Reading a binder interface on an FHA domain, one substitution at a time

The chemical problem here is a surface with few obvious handles. The target is an FHA domain-containing protein from Buchananella hordeovulneris, and the sequence used may be only one domain of it. The site joins strands bearing small hydrophobic residues and a tyrosine to loops rich in glycine, with a proline and an arginine nearby. A binder must cover the greasy patches while satisfying exposed backbone. Everything below, structures and outcomes alike, was computed; nothing was measured at the bench.

Target sequence: MQCADGIIISQAHATILRPDREGKVSLIASGPRFEDGVAAAGLGVGFDVPGKPGAYGSLRAGESVSHPEVGTLTLLDVKVVETPPGQVGGGNLAVYCFRPTPTFDLDTDRLTWTKDQ
Starting minibinder, 69 residues: QIDLEGVRLRFDAAEDVLTVESDQDLEGRAVVIDDRAFVEIDKRLFEIPIEELERGKVTLDGQEVPVEN

A model of the two together, with the target as the first chain:
Amino acid sequence: MQCADGIIISQAHATILRPDREGKVSLIASGPRFEDGVAAAGLGVGFDVPGKPGAYGSLRAGESVSHPEVGTLTLLDVKVVETPPGQVGGGNLAVYCFRPTPTFDLDTDRLTWTKDQ
Amino acid sequence: QIDLEGVRLRFDAAEDVLTVESDQDLEGRAVVIDDRAFVEIDKRLFEIPIEELERGKVTLDGQEVPVEN
């Protein structure tokens, strides 16, 4: 699966990512795991704005969730990472594709961390 | 184990707004999406059903954290 027209986001950088200039939109990835050998996770879009509904999907690899004002999140993969001693939870990371709508106020400076590596 | 002493959540149920507050120097983020609340503390993400926020406390990483309105 590919993300040629979008932005690859790895949960290793942030579990809640705010990609917009005003910091009012949140992207989340929750519960990355394998189901029957297939990568699965929850992906969602939320707003730090009272009364504004988001979008959430319990997805398998290749599936998507969309919000008309933000764009589309597609689950690409789940990576297994060894949990450090003494930690509870974690160890799996979601990798997903973000395709913003043309009118989304994307903050390209917030995406430089992915490009500077 | 994350040290959650002095951490509390503030939930405005009328607006579905959730914030993380702490007496410690601890960064936290939160967002409500539909019937789910997501709380990030120390790069860990916790998912909480919205009904649990209305009980005045939640369990995060095995620790009770108060929820205020």

In the starting model, the binder's V31 and I33 covered the target's strands around S26 and G44 to G46, with I33 also reaching G54 and A55. The binder's F38 lay on I28, S30 and Y56, and its R36 also rested on Y56. Nearer the loops, the binder's R29 and E40 hydrogen-bonded through their side chains to the backbone of I16, E40 also bonded to T15, and L45 covered T15, I16 and S30. The binder's E47 bonded to S30, while E15 and V17 sat against P50. This design was the first template; each step below was compared with the best design at that point.

1. The first step paired E15->A with D61->A, both in binder loops. E15 had rested against the target's P50, and D61 had only grazed V88. The pair scored below the template, which stayed in place. The model could not settle either alanine's contacts. Alanine is small and uncharged, so lost reach and charge may have mattered, but the two positions cannot be separated.

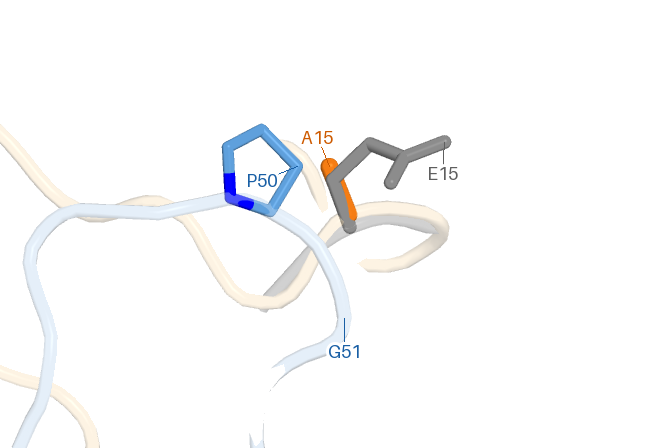
E15->A laid onto the earlier design's pose, with the old side chain gray, the new one orange, and the target's P50 and G51 blue. The close-ups each come from a single predicted structure, whose polar contacts are dashed; a bond that most other predictions lack is treated as absent in the text.

2. Next came I33->F with R36->F, on neighboring binder strands. I33 had nestled among G44, V45, G46, G54 and A55 of the target, and R36 had lain on Y56. Computed binding went down by a large margin, so the template was kept. No reliable contacts emerged for either phenylalanine. One plausible reading is that a bulky ring fitted poorly where I33 had been, though the loss of R36's charge could equally have contributed.

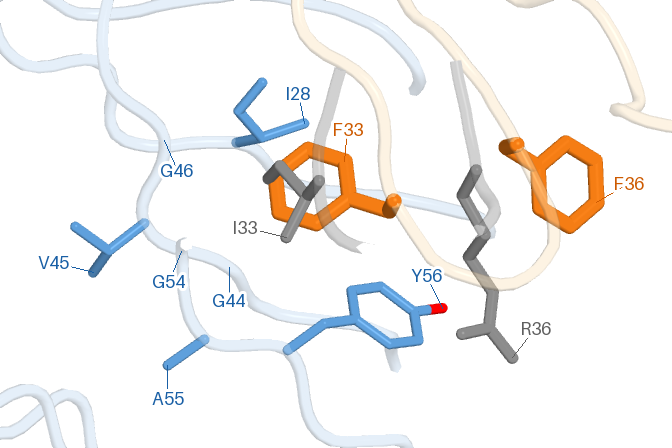
I33->F and R36->F, with the target's I28, G44, V45, G46, G54, A55 and Y56.

3. The third step was a single substitution, R44->G, on the binder's fifth strand. R44 had made only slight contact with the target's V88 and G89. The variant scored far above the template and replaced it. G44 still brushed V88, and the whole binder shifted: I2 now reached V88, the side chain of E15 hydrogen-bonded to the backbone of G51, and V31 touched I16. In exchange, F38 left Y56, while E40 and L45 lost their packing against I16. Removing a long, charged side chain probably let the binder settle differently over the glycine-rich loop.

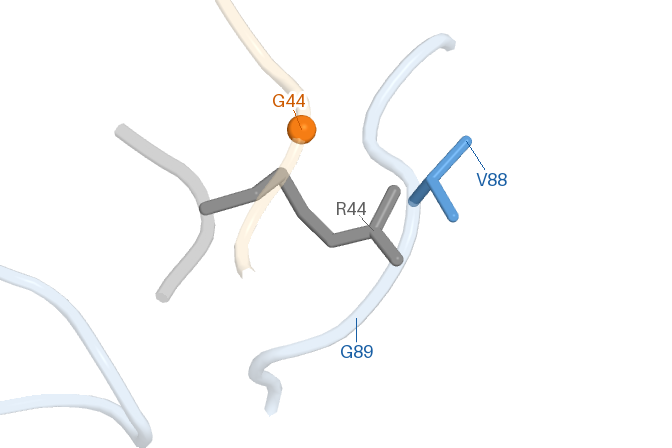
R44->G, with the target's V88 and G89.

4. On this new template, F38->I was tried in the fourth strand. F38 now covered the target's A14, I28 and S30. Predicted affinity fell sharply, and the substitution was not carried forward. The isoleucine had no dependable placement. It is hydrophobic too, so greasiness alone was evidently not enough; the loss of the broad aromatic ring is the likelier cause.

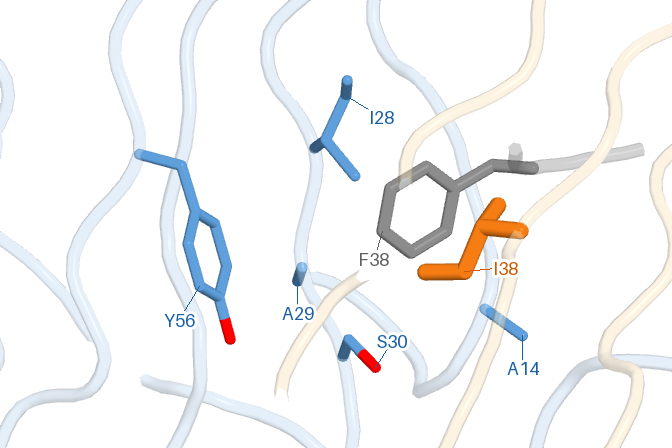
F38->I, with the target's A14, I28, A29, S30 and Y56.

5. E40->L followed, two residues further along the same strand. The side chain of E40 had been hydrogen-bonding to the backbone of the target's I16. The leucine was predicted to impair binding severely, and the template stood. Its contacts could not be assigned with confidence. Leucine's side chain cannot hydrogen-bond, which probably left that piece of target backbone without its partner.

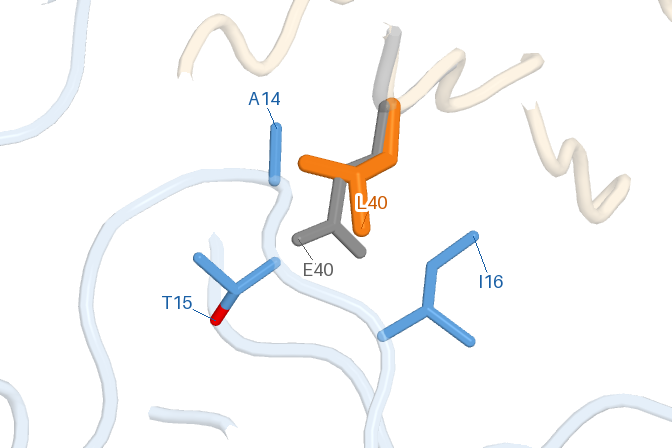
E40->L laid onto the earlier design's pose, with the target's A14, T15 and I16.

6. This step joined A30->P, in the third strand, to R36->K, in the fourth. A30 had lightly touched the target's I16 and R18, and R36 had rested on Y56. The double variant scored far below the template, which went forward unaltered. Neither new residue was placed convincingly. Proline lacks the backbone hydrogen that strands use for pairing, so it may have disturbed the binder's own fold; the lysine's share is unknown.

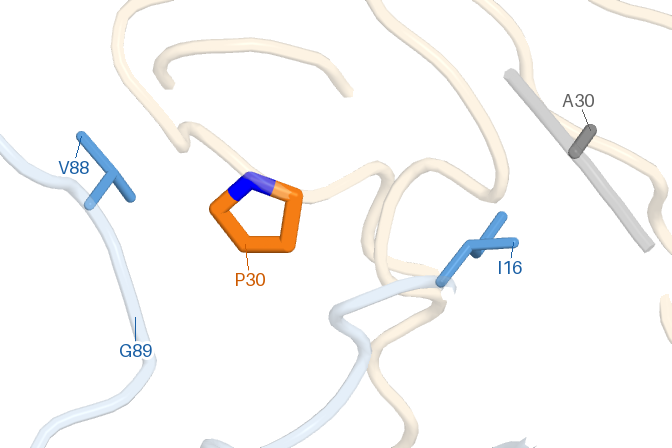
A30->P laid onto the earlier design's pose, with the target's I16, V88 and G89.

7. F38->Y and L45->D were then made together. F38 had covered A14, I28 and S30 of the target. L45 had lain against A14, T15, Q87 and G89, while its backbone hydrogen-bonded to that of V88. Computed binding dropped steeply, leaving the template as before. The new contacts were unresolved. A charged aspartate in place of a greasy leucine is a reasonable suspect, but the tyrosine's added hydroxyl cannot be cleared.

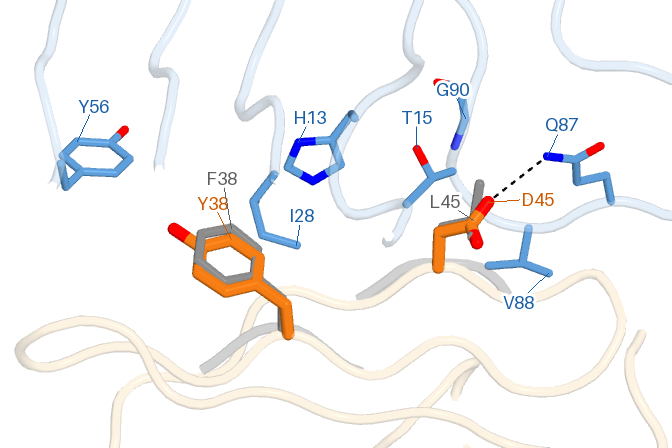
L45->D and F38->Y, with the target's H13, T15, I28, Y56, Q87, V88 and G90.

8. R36->W tested the fourth-strand arginine alone. R36 had lain across the target's Y56, and tryptophan might seem a natural partner for another aromatic residue. The variant nevertheless scored far below the template, and R36 was retained. No trustworthy position was found for W36. Tryptophan is large but uncharged, so the arginine's positive charge may have been part of what suited this spot.

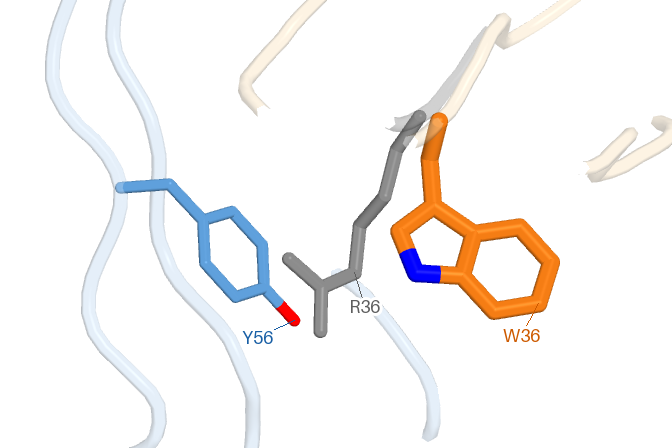
R36->W laid onto the earlier design's pose, with the target's Y56.

9. Two fourth-strand substitutions came next, R36->L and F38->M. The first replaced the residue on the target's Y56; the second replaced the ring over A14, I28 and S30. Together they were predicted to impair binding greatly, so neither was kept. The model offered no firm contacts for the new pair. Both are flexible hydrophobic residues, bringing neither charge nor aromatic ring, which may explain the fall without showing which loss weighed more.

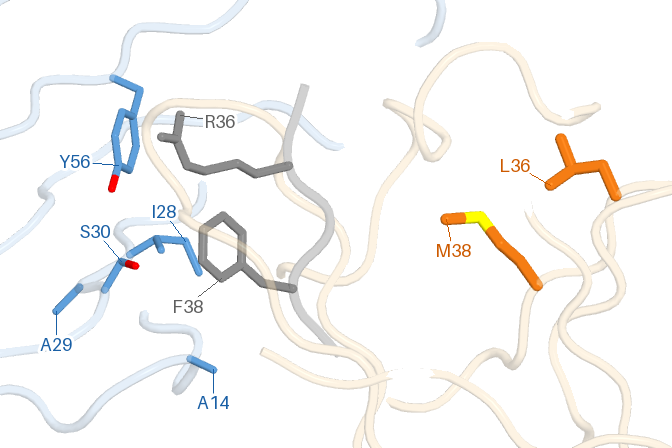
F38->M and R36->L laid onto the earlier design's pose, with the target's A14, I28, A29, S30 and Y56.

10. R36->L returned, this time with D61->I in a binder loop. R36 was still the residue on the target's Y56, and D61 now rested against V88. Predicted affinity again fell a long way, and the template held. Contacts for L36 and I61 remained uncertain. Losing the arginine's charge fits the result, but the isoleucine came with it, so the blame stays shared.

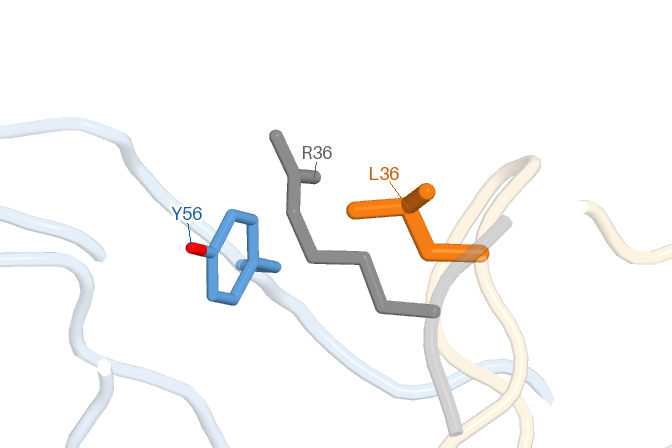
R36->L, with the target's Y56.

11. I2->T and F46->A both altered residues that touched the target's V88, one from a binder loop and one from the fifth strand. The outcome was far below the template, which therefore remained the reference. Neither replacement could be located with confidence. Both substitutions reduced hydrophobic surface beside a valine, a likely handicap, though the step does not say which position mattered more.

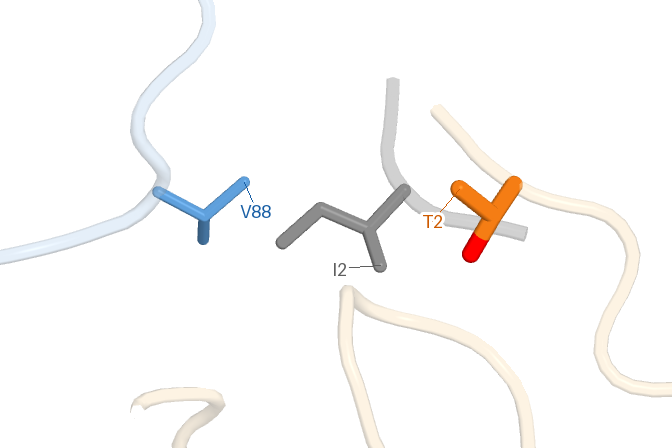
I2->T laid onto the earlier design's pose, with the target's V88.

12. K43->R and E47->Q looked mild on paper. K43 had lain on G86 and Q87 of the target, its backbone hydrogen-bonded to that of V88; E47 had touched H13 and hydrogen-bonded to S30. Even so, computed binding went down drastically, and both original residues stayed. The replacements had no clear contacts. Arginine keeps the positive charge and glutamine keeps polarity, so the known contacts do not explain so large a drop.

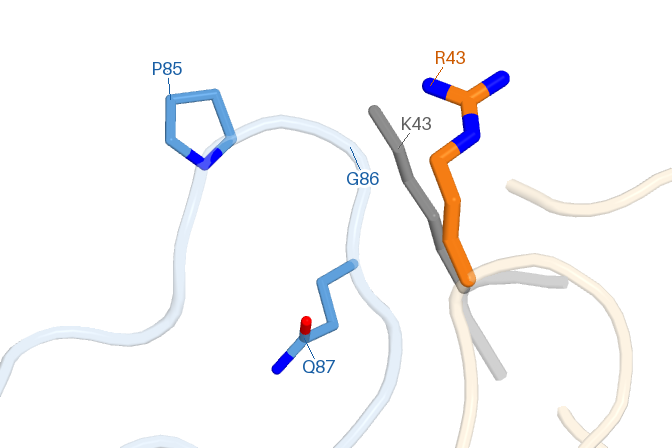
K43->R laid onto the earlier design's pose, with the target's P85, G86 and Q87.

13. E40->Q and L45->A were made together. The side chain of E40 had bonded to the backbone of the target's I16, while L45 had covered A14, T15, Q87 and G89 and paired backbone to backbone with V88. This combination was predicted to improve binding, by a clear rather than a dramatic margin, and became the template. Q40 kept the bond to I16 and now also lay on T15 and I16. A45 kept A14, T15 and the V88 backbone bond but gave up Q87 and G89; elsewhere, the binder's R29 gained contact with R18. A neutral polar residue at 40 and a smaller one at 45 may have fitted together better, but the credit cannot be divided.

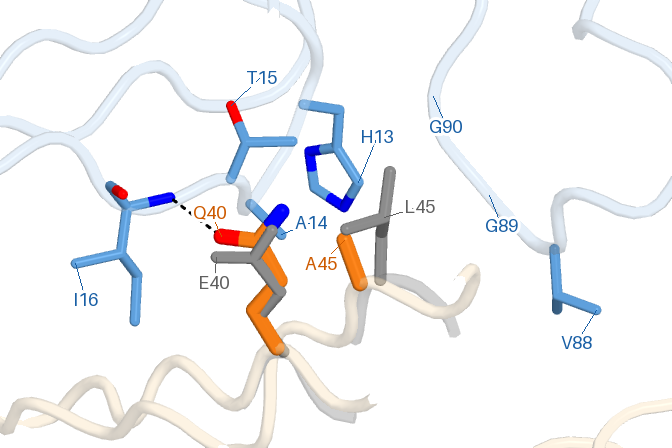
L45->A and E40->Q, with the target's H13, A14, T15, I16, V88, G89 and G90.

14. D61->I was now tried by itself. D61 had been resting on the target's V88, where a hydrophobic partner might look attractive. Instead the variant scored far below the template, and D61 was restored. I61 had no well-defined contacts. Since isoleucine should tolerate a valine neighbor, the listed contacts leave this result unexplained.

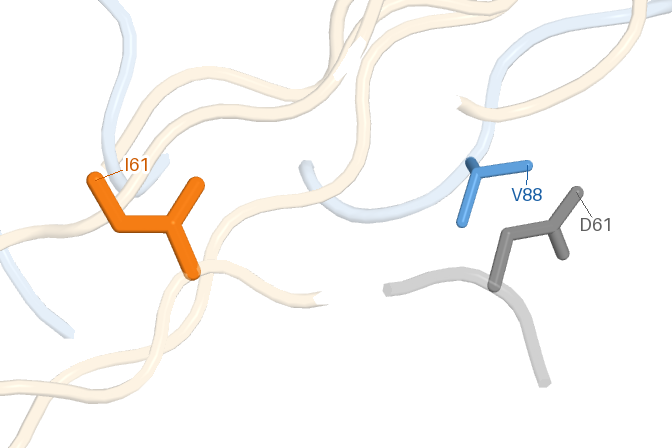
D61->I laid onto the earlier design's pose, with the target's V88.

15. I33->L was the subtlest change of shape, swapping one hydrophobic isomer for another. I33 had covered I28, G44, V45 and G46 of the target. Predicted affinity fell heavily, and the isoleucine stayed. Here the contacts were visible: L33 kept G44 and V45, lost I28 and G46, and reached G54 and Y56. The binder's R36 even gained a hydrogen bond to Y56, and F38 touched I16. Those gains do not account for the fall; the different branching of leucine may simply have fitted this patch less well.

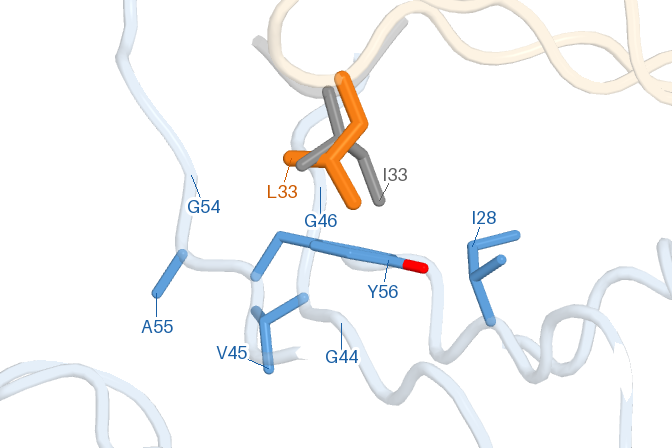
I33->L, with the target's I28, G44, V45, G46, G54, A55 and Y56.

16. I2->F enlarged the hydrophobic residue lying on the target's V88. It was predicted to impair binding strongly, so the template did not change. The phenylalanine's position was too uncertain to interpret. Hydrophobicity was preserved, which makes the ring's greater bulk the plainer suspect.

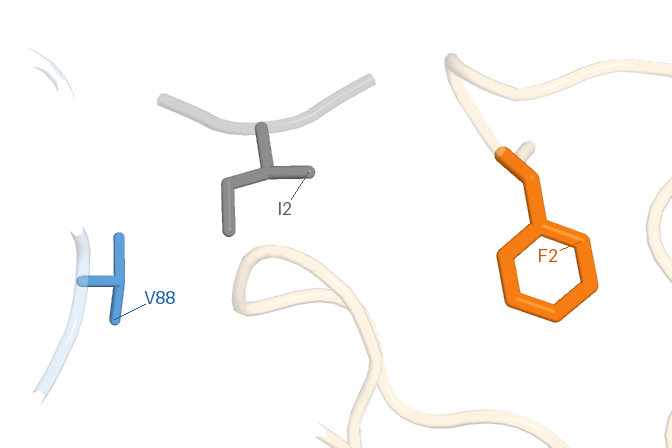
I2->F laid onto the earlier design's pose, with the target's V88.

17. E15->R reversed a charge in the binder's loop. E15 had sat against P50 and hydrogen-bonded to the backbone of G51 through both its side chain and its own backbone. The variant scored far below the template, and E15 was kept. R15 could not be placed reliably. A longer side chain of opposite charge was probably a poor substitute for the glutamate in that role.

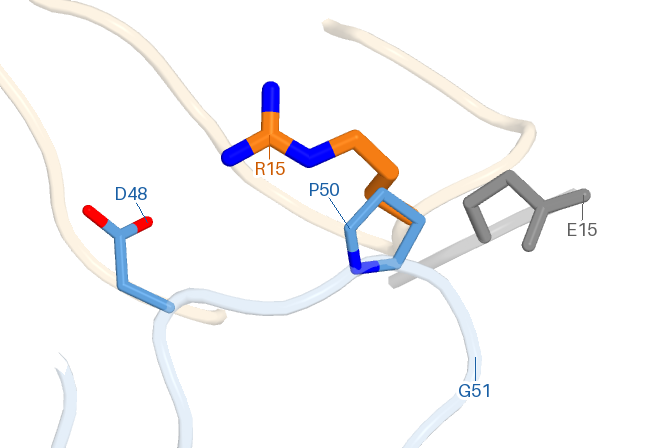
E15->R laid onto the earlier design's pose, with the target's D48, P50 and G51.

18. R36->A trimmed the arginine that lay on the target's Y56 to a small stub. Computed binding again fell by a large margin, leaving the template intact. No confident contacts were recovered for A36. Alanine has neither the length nor the charge of arginine, and losing both probably left Y56 poorly covered.

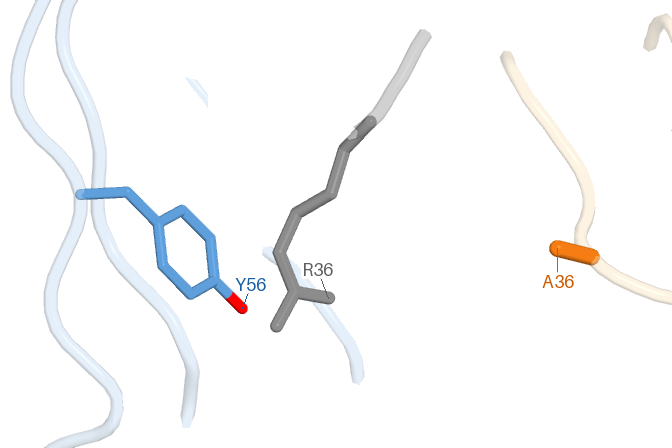
R36->A laid onto the earlier design's pose, with the target's Y56.

The best design overall was the one from step 13, carrying R44->G, E40->Q and L45->A. It scored far above the starting design, and its predicted interface was confident.

Final design: QIDLEGVRLRFDAAEDVLTVESDQDLEGRAVVIDDRAFVQIDKGAFEIPIEELERGKVTLDGQEVPVEN

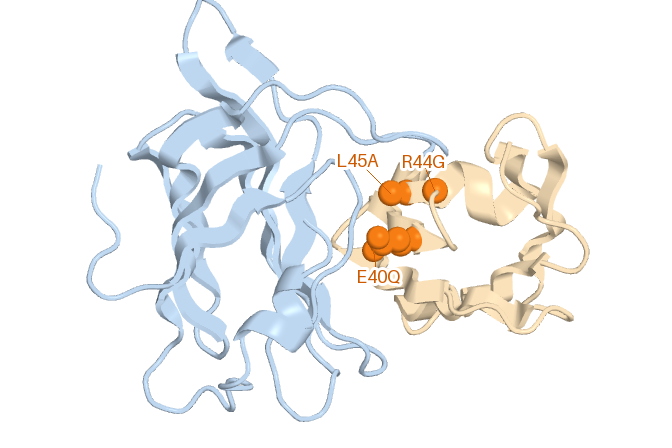
The whole final complex, with the target pale blue, the binder pale orange, and the side chains that differ from the start shown as orange spheres.

What did this target want from a binder? The predictions favored isoleucine at 33, against the target's I28 and G44 to G46: leucine alone failed, as did phenylalanine in a pair. They favored arginine at 36, over Y56, since tryptophan and alanine each failed alone; leucine, lysine and phenylalanine failed only in company. At 38, over A14 and I28, they favored phenylalanine: isoleucine failed alone, while tyrosine and methionine were tested only in pairs.

Position 40 called for a side chain able to hydrogen-bond to the backbone of I16. Glutamate and glutamine both did so, and leucine failed. A small residue at 45 was compatible with the best result, but alanine's benefit was never separated from that of Q40. Glycine at 44 was clearly preferred to arginine, the only other residue tried there.

Around the edges, the predictions favored keeping E15 near P50 and G51, I2 at V88, and D61 beside that same valine, even though the reason for D61 is unclear. K43, E47 and F46 are best left alone, with less certainty, because they were changed only in pairs. The things to avoid are bulk beside the glycine-rich loop, loss of the arginine on Y56, and the assumption that a similar side chain will be an equal one.